Student: The residue that catches my eye at this site is a loop histidine, two places after a proline. It belongs to our target, a cupin domain from Peptoniphilaceae: MKYSVKDTSAKAHNIYESDNQVVTHLNLKAGESIPSHNSDMSVVVVIYEGEIIFTEENKDYTIKAGDIITLKPNLSHSLKALEDSKLMVIKSDLK

The starting binder is a nanobody: QVQLVESGGGSVQAGGSLRLSCAASGYTDSLQLFGWFRQAPGKEREGVAALSRSDGKTYYADSVKGRFTVSLDNAKNTVYLQMNSLKPEDTALYYCAADPLGTIRPLDVSSYNYWGQGTQVTVSA

This is the structural model for those sequences.
């Protein structure tokens, strides 16, 4: 089935949910941050517009369209938008 | 620095009502999921209610459905729990929790990264 980004001003919203997976769209303005956090699920971040600094533990990655980040469960991370940015965060309960 | 401060706890007779408040500060625009949890002495902390900021979707434990209502005031960055028809078994320390992203398990403790210190609710028979 097809799921689309909603027409909303919200910074984050879920576009897909199942028993073991959630896909969240993030729309970040330049300078906005997601503070440090972790998840008990596996995470894939797909940026498709803009540029962000992604921080995992003590390492910074600058990512833009064409890049992805993968995170094993329970690794702390944060995001900071360098410019207006759009990305998907896929969290999966992989067993 | 995400900070969550609960208020509105107290003592009430069974059948009464209370409204809990949770004021959020620090990175508040980054918080997308809000939850209320409770812990009675000798029991595990359990999910009571949750709200997703982006779509307003709410989630309730079966034990509180129809009695409790969670809501959010975006302008004040404050989440509320309206508790009606209170029962002695609702007696607990109530915690506010928040997370920057959504989850498939909004009533699980493990889904939340930020926590308040709690407010006591006591319901007498």

What sits against that histidine?

Tutor: Numbering sequentially along each chain, that is target His37, and binder Pro100 and Asn113 in CDR3 lie against it. All structures and outcomes here are computed, with no experimental check. Each step edits the baseline, the best design so far.

Student: We begin with Y59D and S110E. In CDR2, Tyr59 grazes target Glu17, while Ser110 in CDR3 hydrogen-bonds to target Asp40. What happens?

Tutor: The pair is expected to hurt. Asp59 makes no lasting contact, and Glu110 only brushes Asp40. Both put negative charge near target acids, so either could be responsible.

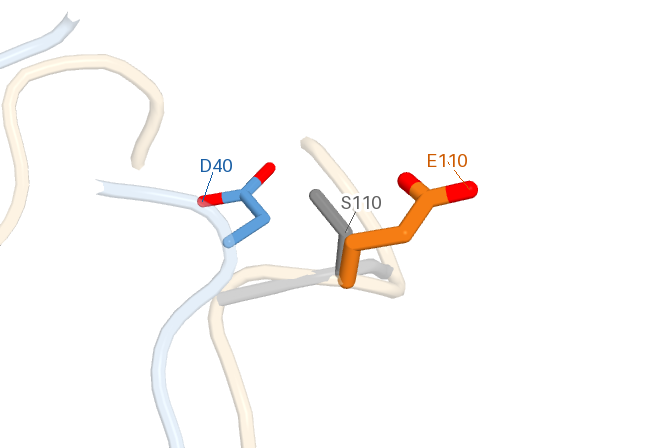
S110E beside target Asp40, with the old side chain gray, the new one orange and target residues blue. Dashes in these pictures mark polar contacts in a single prediction; some don't hold up in repeat predictions, and the text doesn't count them.

Student: How about I104L? This CDR3 isoleucine rests against target Asp19, Asn20, Gln21 and Met41.

Tutor: It underperforms in silico. Leucine trades target Asp19 for Val22 and keeps the other contacts. With size unchanged, the position of the branch probably matters.

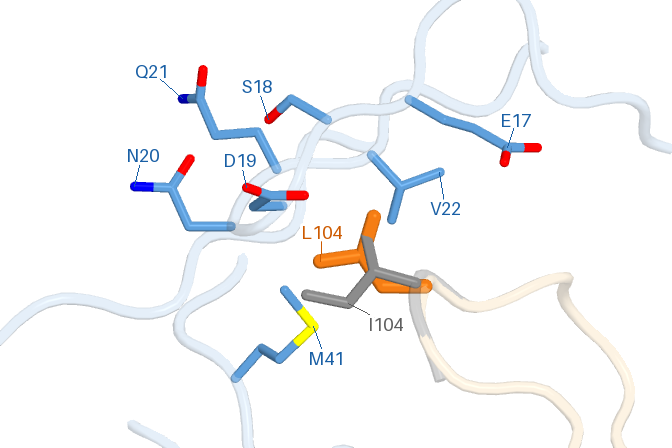
I104L with target residues Glu17 through Val22 and Met41.

Student: Next, I104V at that same spot comes with Y114D. Tyr114 in CDR3 leans on target Pro35 and hydrogen-bonds to the backbone of Pro35 and Ser36.

Tutor: The modelled interaction gets weaker. Valine keeps isoleucine's partners, but Asp114 loses hold of the target, and binder Tyr27 also leaves Pro35. Uncovering that proline is a plausible cost, though the smaller valine may contribute.

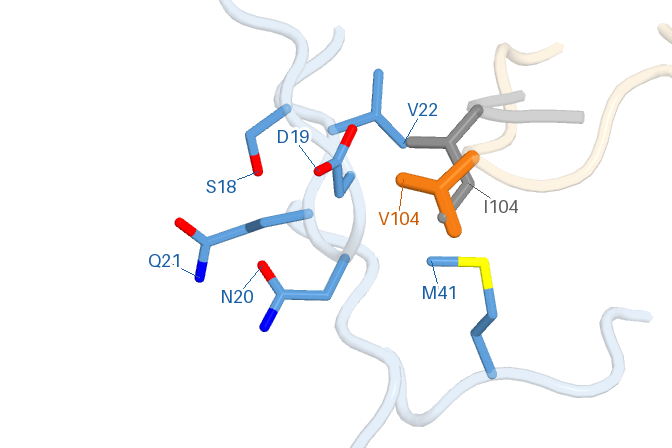
I104V with target Ser18 through Val22 and Met41.

Student: What about S54V with G102R? Ser54 in CDR2 touches target His13, and the backbone of Gly102 in CDR3 hydrogen-bonds to target Lys91.

Tutor: Together they are predicted to destabilize the complex severely, leaving no reliable docking arrangement. Arginine may be too bulky and too positive beside that lysine, but valine's part is unknown.

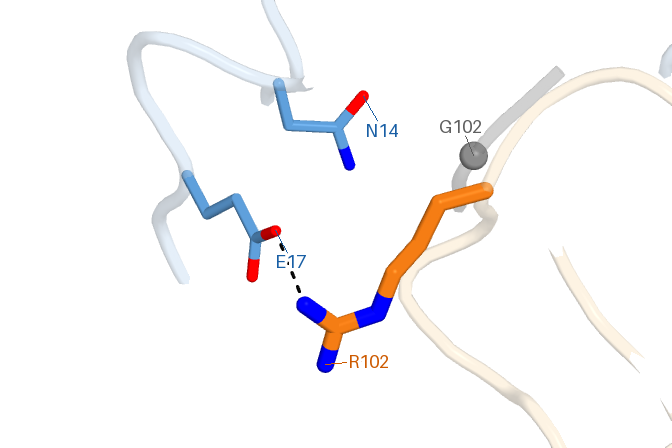
G102R with target Asn14 and Glu17.

Student: And Q32Y? In CDR1, Gln32 sits against target Ala12.

Tutor: The prediction is essentially unchanged, so the baseline stays. Tyrosine keeps the Ala12 contact and adds a hydrogen bond to target Asn14. That bond may merely repay the cost of taking the hydroxyl out of water.

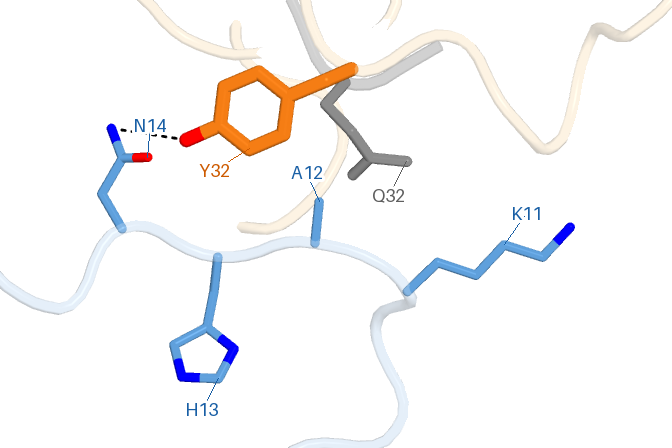
Q32Y with target Lys11, Ala12, His13 and Asn14.

Student: S110G removes the side chain that hydrogen-bonds to target Asp40. Does it matter?

Tutor: This edit is computed to be unfavorable. Glycine hardly reaches Asp40. The result suggests that serine's small hydroxyl is useful there, which also fits the earlier setback involving glutamate.

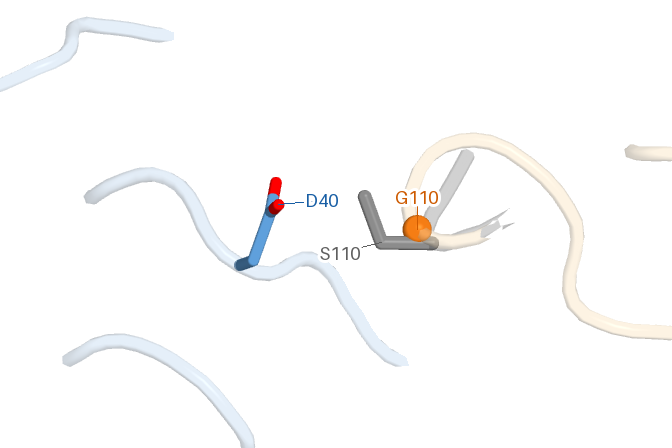
S110G beside target Asp40.

Student: Then Y27I and Y114F. Both tyrosines, in CDR1 and CDR3, contact target Pro35, and Tyr114 also makes those backbone hydrogen bonds.

Tutor: The design performs about the same in silico and is not kept. Ile27 only skims target Ser33 and Pro35, while Phe114 stays on the proline without hydrogen bonds. The hydroxyl at 114 therefore looks dispensable.

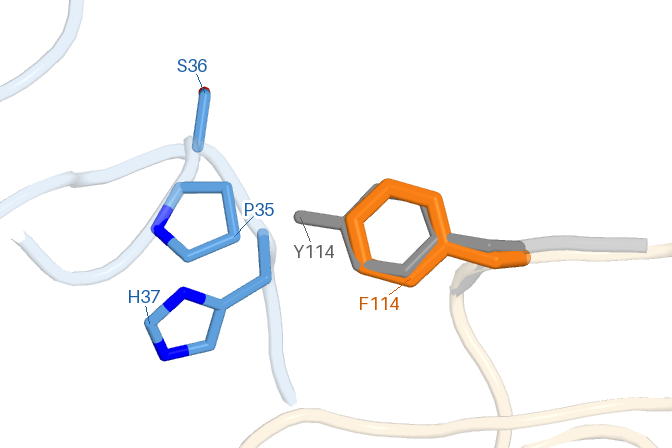
Y114F with target Pro35, Ser36 and His37.

Student: What of L101W with Y114L, again replacing that tyrosine on Pro35? Leu101 in CDR3 lightly touches target Thr24, Leu26, His37, Val89 and Lys91.

Tutor: They are expected to hurt badly, and the binder finds no trustworthy placement. Tryptophan may overfill the space around 101, and leucine lacks a flat ring for the proline. The two effects cannot be separated.

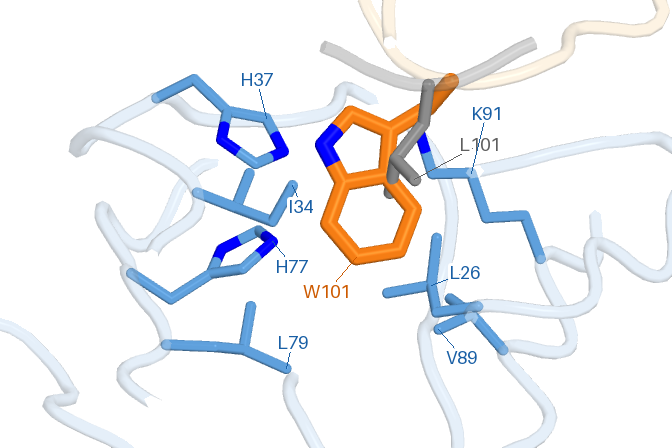
L101W among target residues including Leu26, His37, Val89 and Lys91.

Student: Now R105H. This CDR3 arginine forms salt bridges with target Asp40 and Asp93.

Tutor: Alone, it is computed to be highly unfavorable, with no dependable model of the complex. Histidine is shorter and mostly neutral, so it probably cannot bridge those acids.

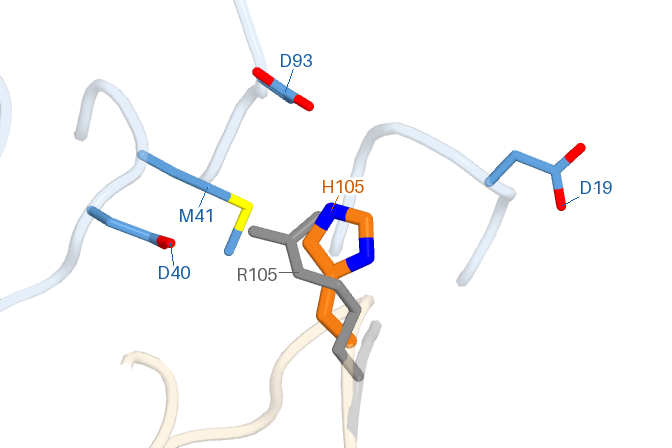
R105H with target Asp19, Asp40, Met41 and Asp93.

Student: How do K57R and P106R fare? Lys57 in CDR2 just brushes target Glu17, and Pro106 in CDR3 has no consistent partner.

Tutor: The modelled interaction gets stronger, and both enter the baseline. Arg106 forms a salt bridge with Glu17, which binder Ile104 now touches too, while Arg57 makes no stable contact. The new charge pair is the likely reason, although neither edit appears alone.

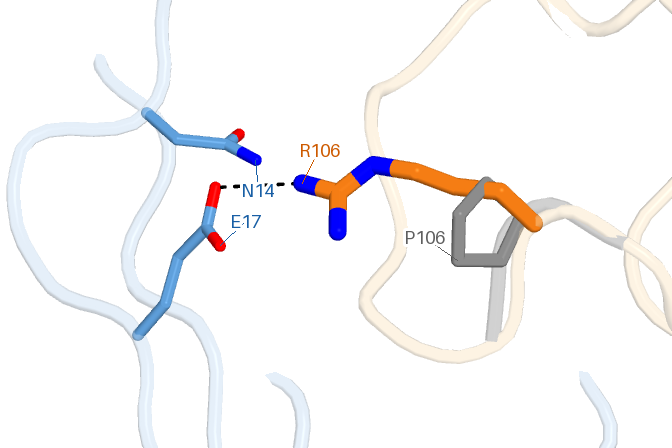
P106R with target Asn14 and Glu17.

Student: Next are Y27L and P100H. Tyr27 lies on target Pro35, and Pro100 nestles against target Ile34 and His37.

Tutor: This pair underperforms by a wide margin in silico. The binder shifts, His100 meets target Lys11 and Ala12 instead, and Leu27 loses contact. Since the earlier design with Ile27 holds level, I suspect the loss of the compact, rigid proline, without proof.

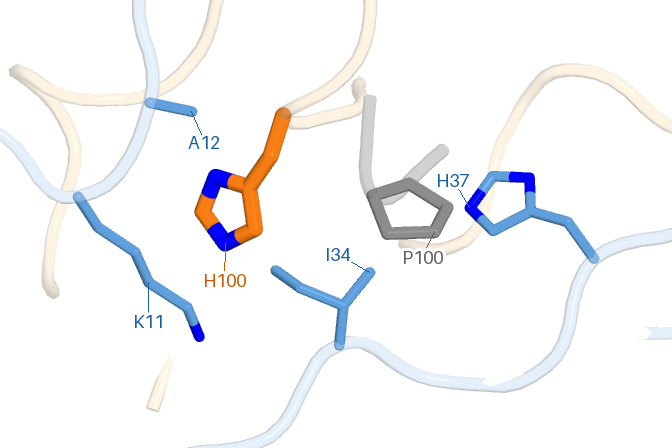
P100H with target Lys11, Ala12, Ile34 and His37.

Student: What about S54A with Y114F? Ser54 still touches target His13, and Tyr114 contacts target Pro35 and hydrogen-bonds to the Ser36 backbone.

Tutor: They are predicted to stabilize the complex, and both carry forward. Ala54 stays against His13 and Phe114 against Pro35, while binder Asp29 is no longer close to the like-charged target Glu32. Shedding hydroxyls may make these surfaces easier to bury, but neither edit can claim the gain alone.

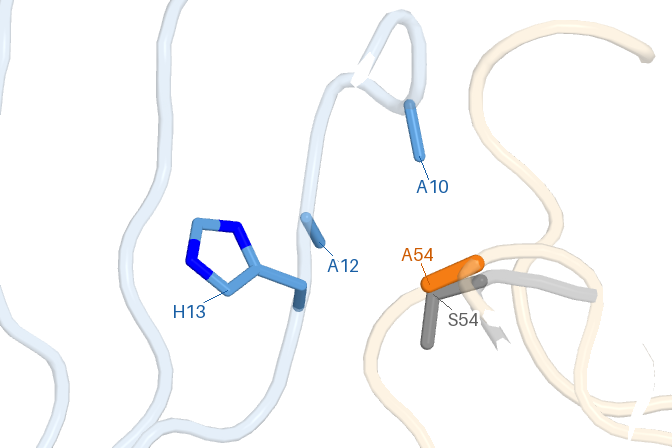
S54A with target Ala10, Ala12 and His13.

Student: And Q32F, where the binder's glutamine still rests on target Ala12?

Tutor: It outperforms the baseline in silico and replaces it. Phenylalanine covers target Lys11 as well as Ala12, and binder Ala54 trades its His13 contact for a backbone hydrogen bond with target Asn14. The ring probably suits the alanine and the lysine's hydrocarbon stem. Tyrosine's neutral result may reflect its hydroxyl or the different baseline.

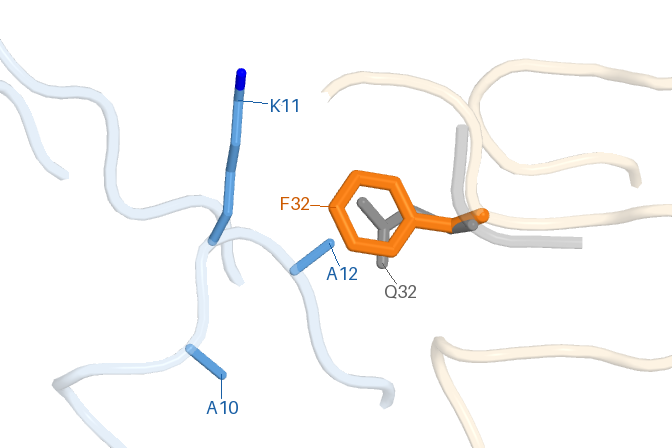
Q32F with target Ala10, Lys11 and Ala12.

Student: Then Y27M with F32W, replacing the ring on target Pro35 and the ring on target Lys11 and Ala12?

Tutor: The modelled interaction gets much weaker. Met27 touches target Ser33 and Pro35, Trp32 lies on target Ala10 and Ala12, and binder Ala54 loses its bond to Asn14. The larger ring may disturb the fit, though methionine could share the blame.

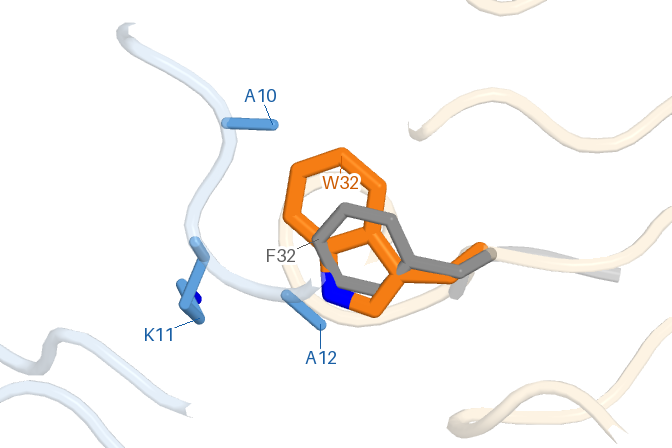
F32W with target Ala10, Lys11 and Ala12.

Student: What does F32G do, removing the side chain that lies on target Lys11 and Ala12?

Tutor: It is expected to hurt greatly. Glycine holds no contact, and the backbone bonds from binder Ala54 to target Asn14 and binder Gly102 to target Lys91 disappear. Phenylalanine seems to help seat the other loops too.

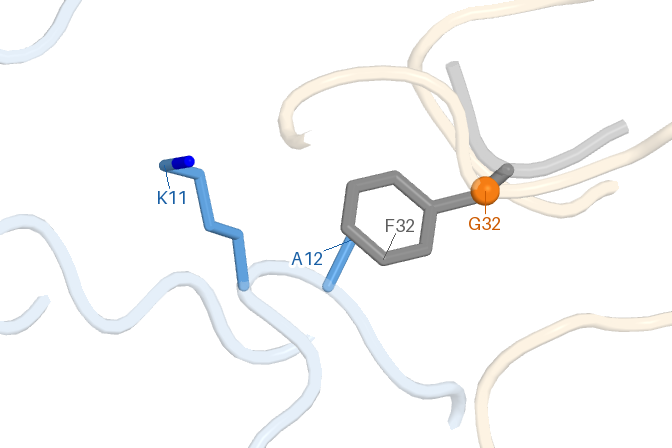
F32G with target Lys11 and Ala12.

Student: Consider D55T. In CDR2, Asp55 sits near target Glu17, another negative charge.

Tutor: The edit is computed to be strongly unfavorable. Threonine scarcely meets Glu17, and although binder Arg57 gains a salt bridge there, the bond from binder Ala54 to target Asn14 goes. Charge does not explain this result; perhaps aspartate supports the shape of CDR2.

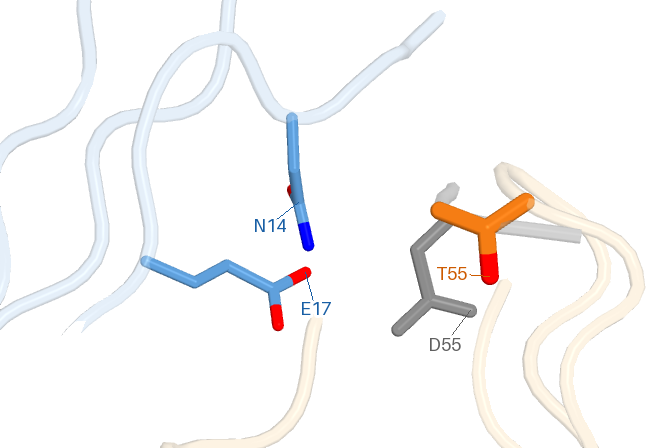
D55T with target Asn14 and Glu17.

Student: How about I104V and R105K? Ile104 now contacts target Glu17, Asn20, Val22 and Met41, and Arg105 bridges target Asp40 and Asp93.

Tutor: They are predicted to destabilize the complex substantially. Lysine keeps both salt bridges, while valine exchanges Glu17 and Val22 for target Asp19 and Gln21. Binder Thr103 leaves Met41, and the Asn14 bond is lost. Preserving charge and hydrophobicity apparently is not enough, though either edit could be at fault.

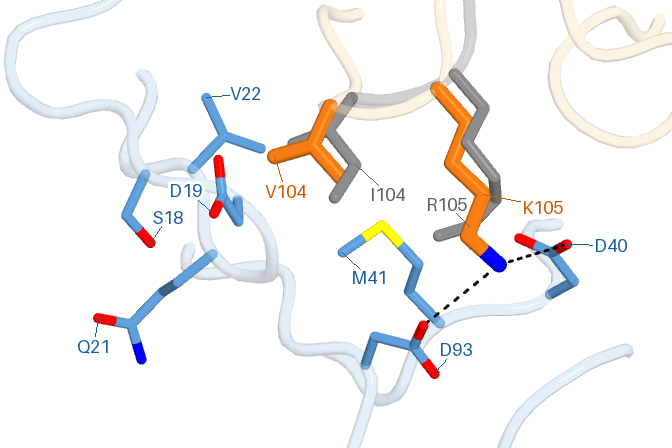
I104V and R105K with target residues including Asp19, Val22, Asp40, Met41 and Asp93.

Student: And A54Q with F114S? Ala54 has that backbone bond to target Asn14, and Phe114 lies on target Pro35.

Tutor: The design heavily underperforms in silico. Gln54 touches target His13 and hydrogen-bonds to the Asn14 backbone, but Ser114 makes no lasting contact. Losing the ring fits the earlier setbacks involving aspartate and leucine there, although each comes with a second edit.

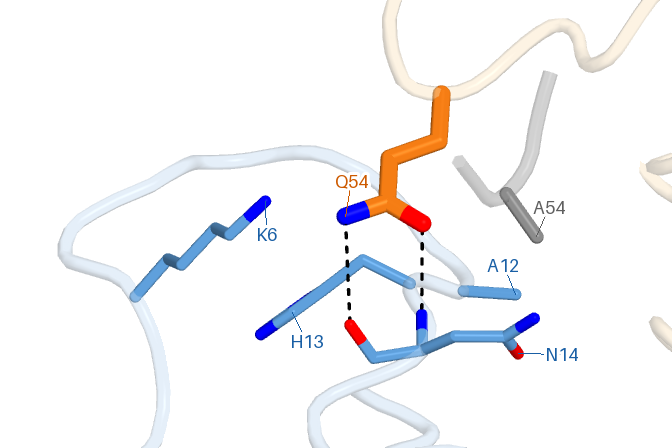
A54Q with target Lys6, Ala12, His13 and Asn14.

Student: Which design is best overall?

Tutor: The one carrying Q32F, S54A, K57R, P106R and Y114F, which far outperforms the start in silico and has a confidently modelled interface: QVQLVESGGGSVQAGGSLRLSCAASGYTDSLFLFGWFRQAPGKEREGVAALSRADGRTYYADSVKGRFTVSLDNAKNTVYLQMNSLKPEDTALYYCAADPLGTIRRLDVSSYNFWGQGTQVTVSA

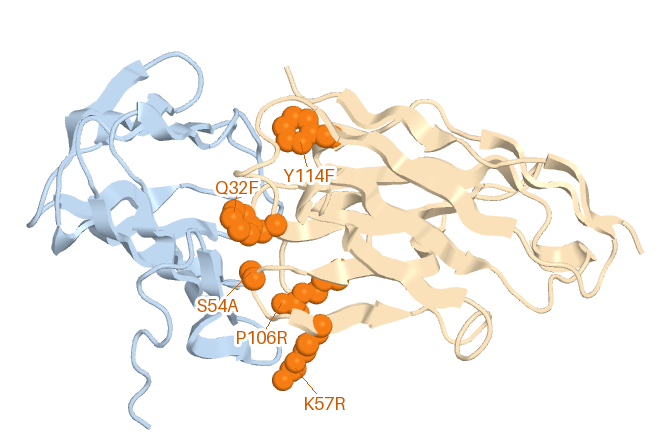
The final complex, with the target pale blue, the binder pale orange and side chains that differ from the start as orange spheres.

Student: So what does this target want from a binder?

Tutor: The predictions favor a CDR3 that complements the target's acids: Arg105 for Asp40 and Asp93, Ser110 donating a hydrogen bond to Asp40, and probably Arg106 for Glu17. They also favor closely fitted nonpolar side chains, with binder Phe32 on target Lys11 and Ala12, Ile104 by target Val22 and Met41, and an aromatic ring at 114 on target Pro35.

The evidence is less direct for keeping binder Pro100 against target His37, Leu101 by target Leu26 and Val89, Gly102 at target Lys91, and a small residue at 54 near target Asn14. The predictions argue against extra bulk in those places, new acids facing target acids, and stripping the rings from 32 or 114. Even conservative swaps at 104 and 105 look risky, and binder Asp55 is best retained despite its like-charged neighbor.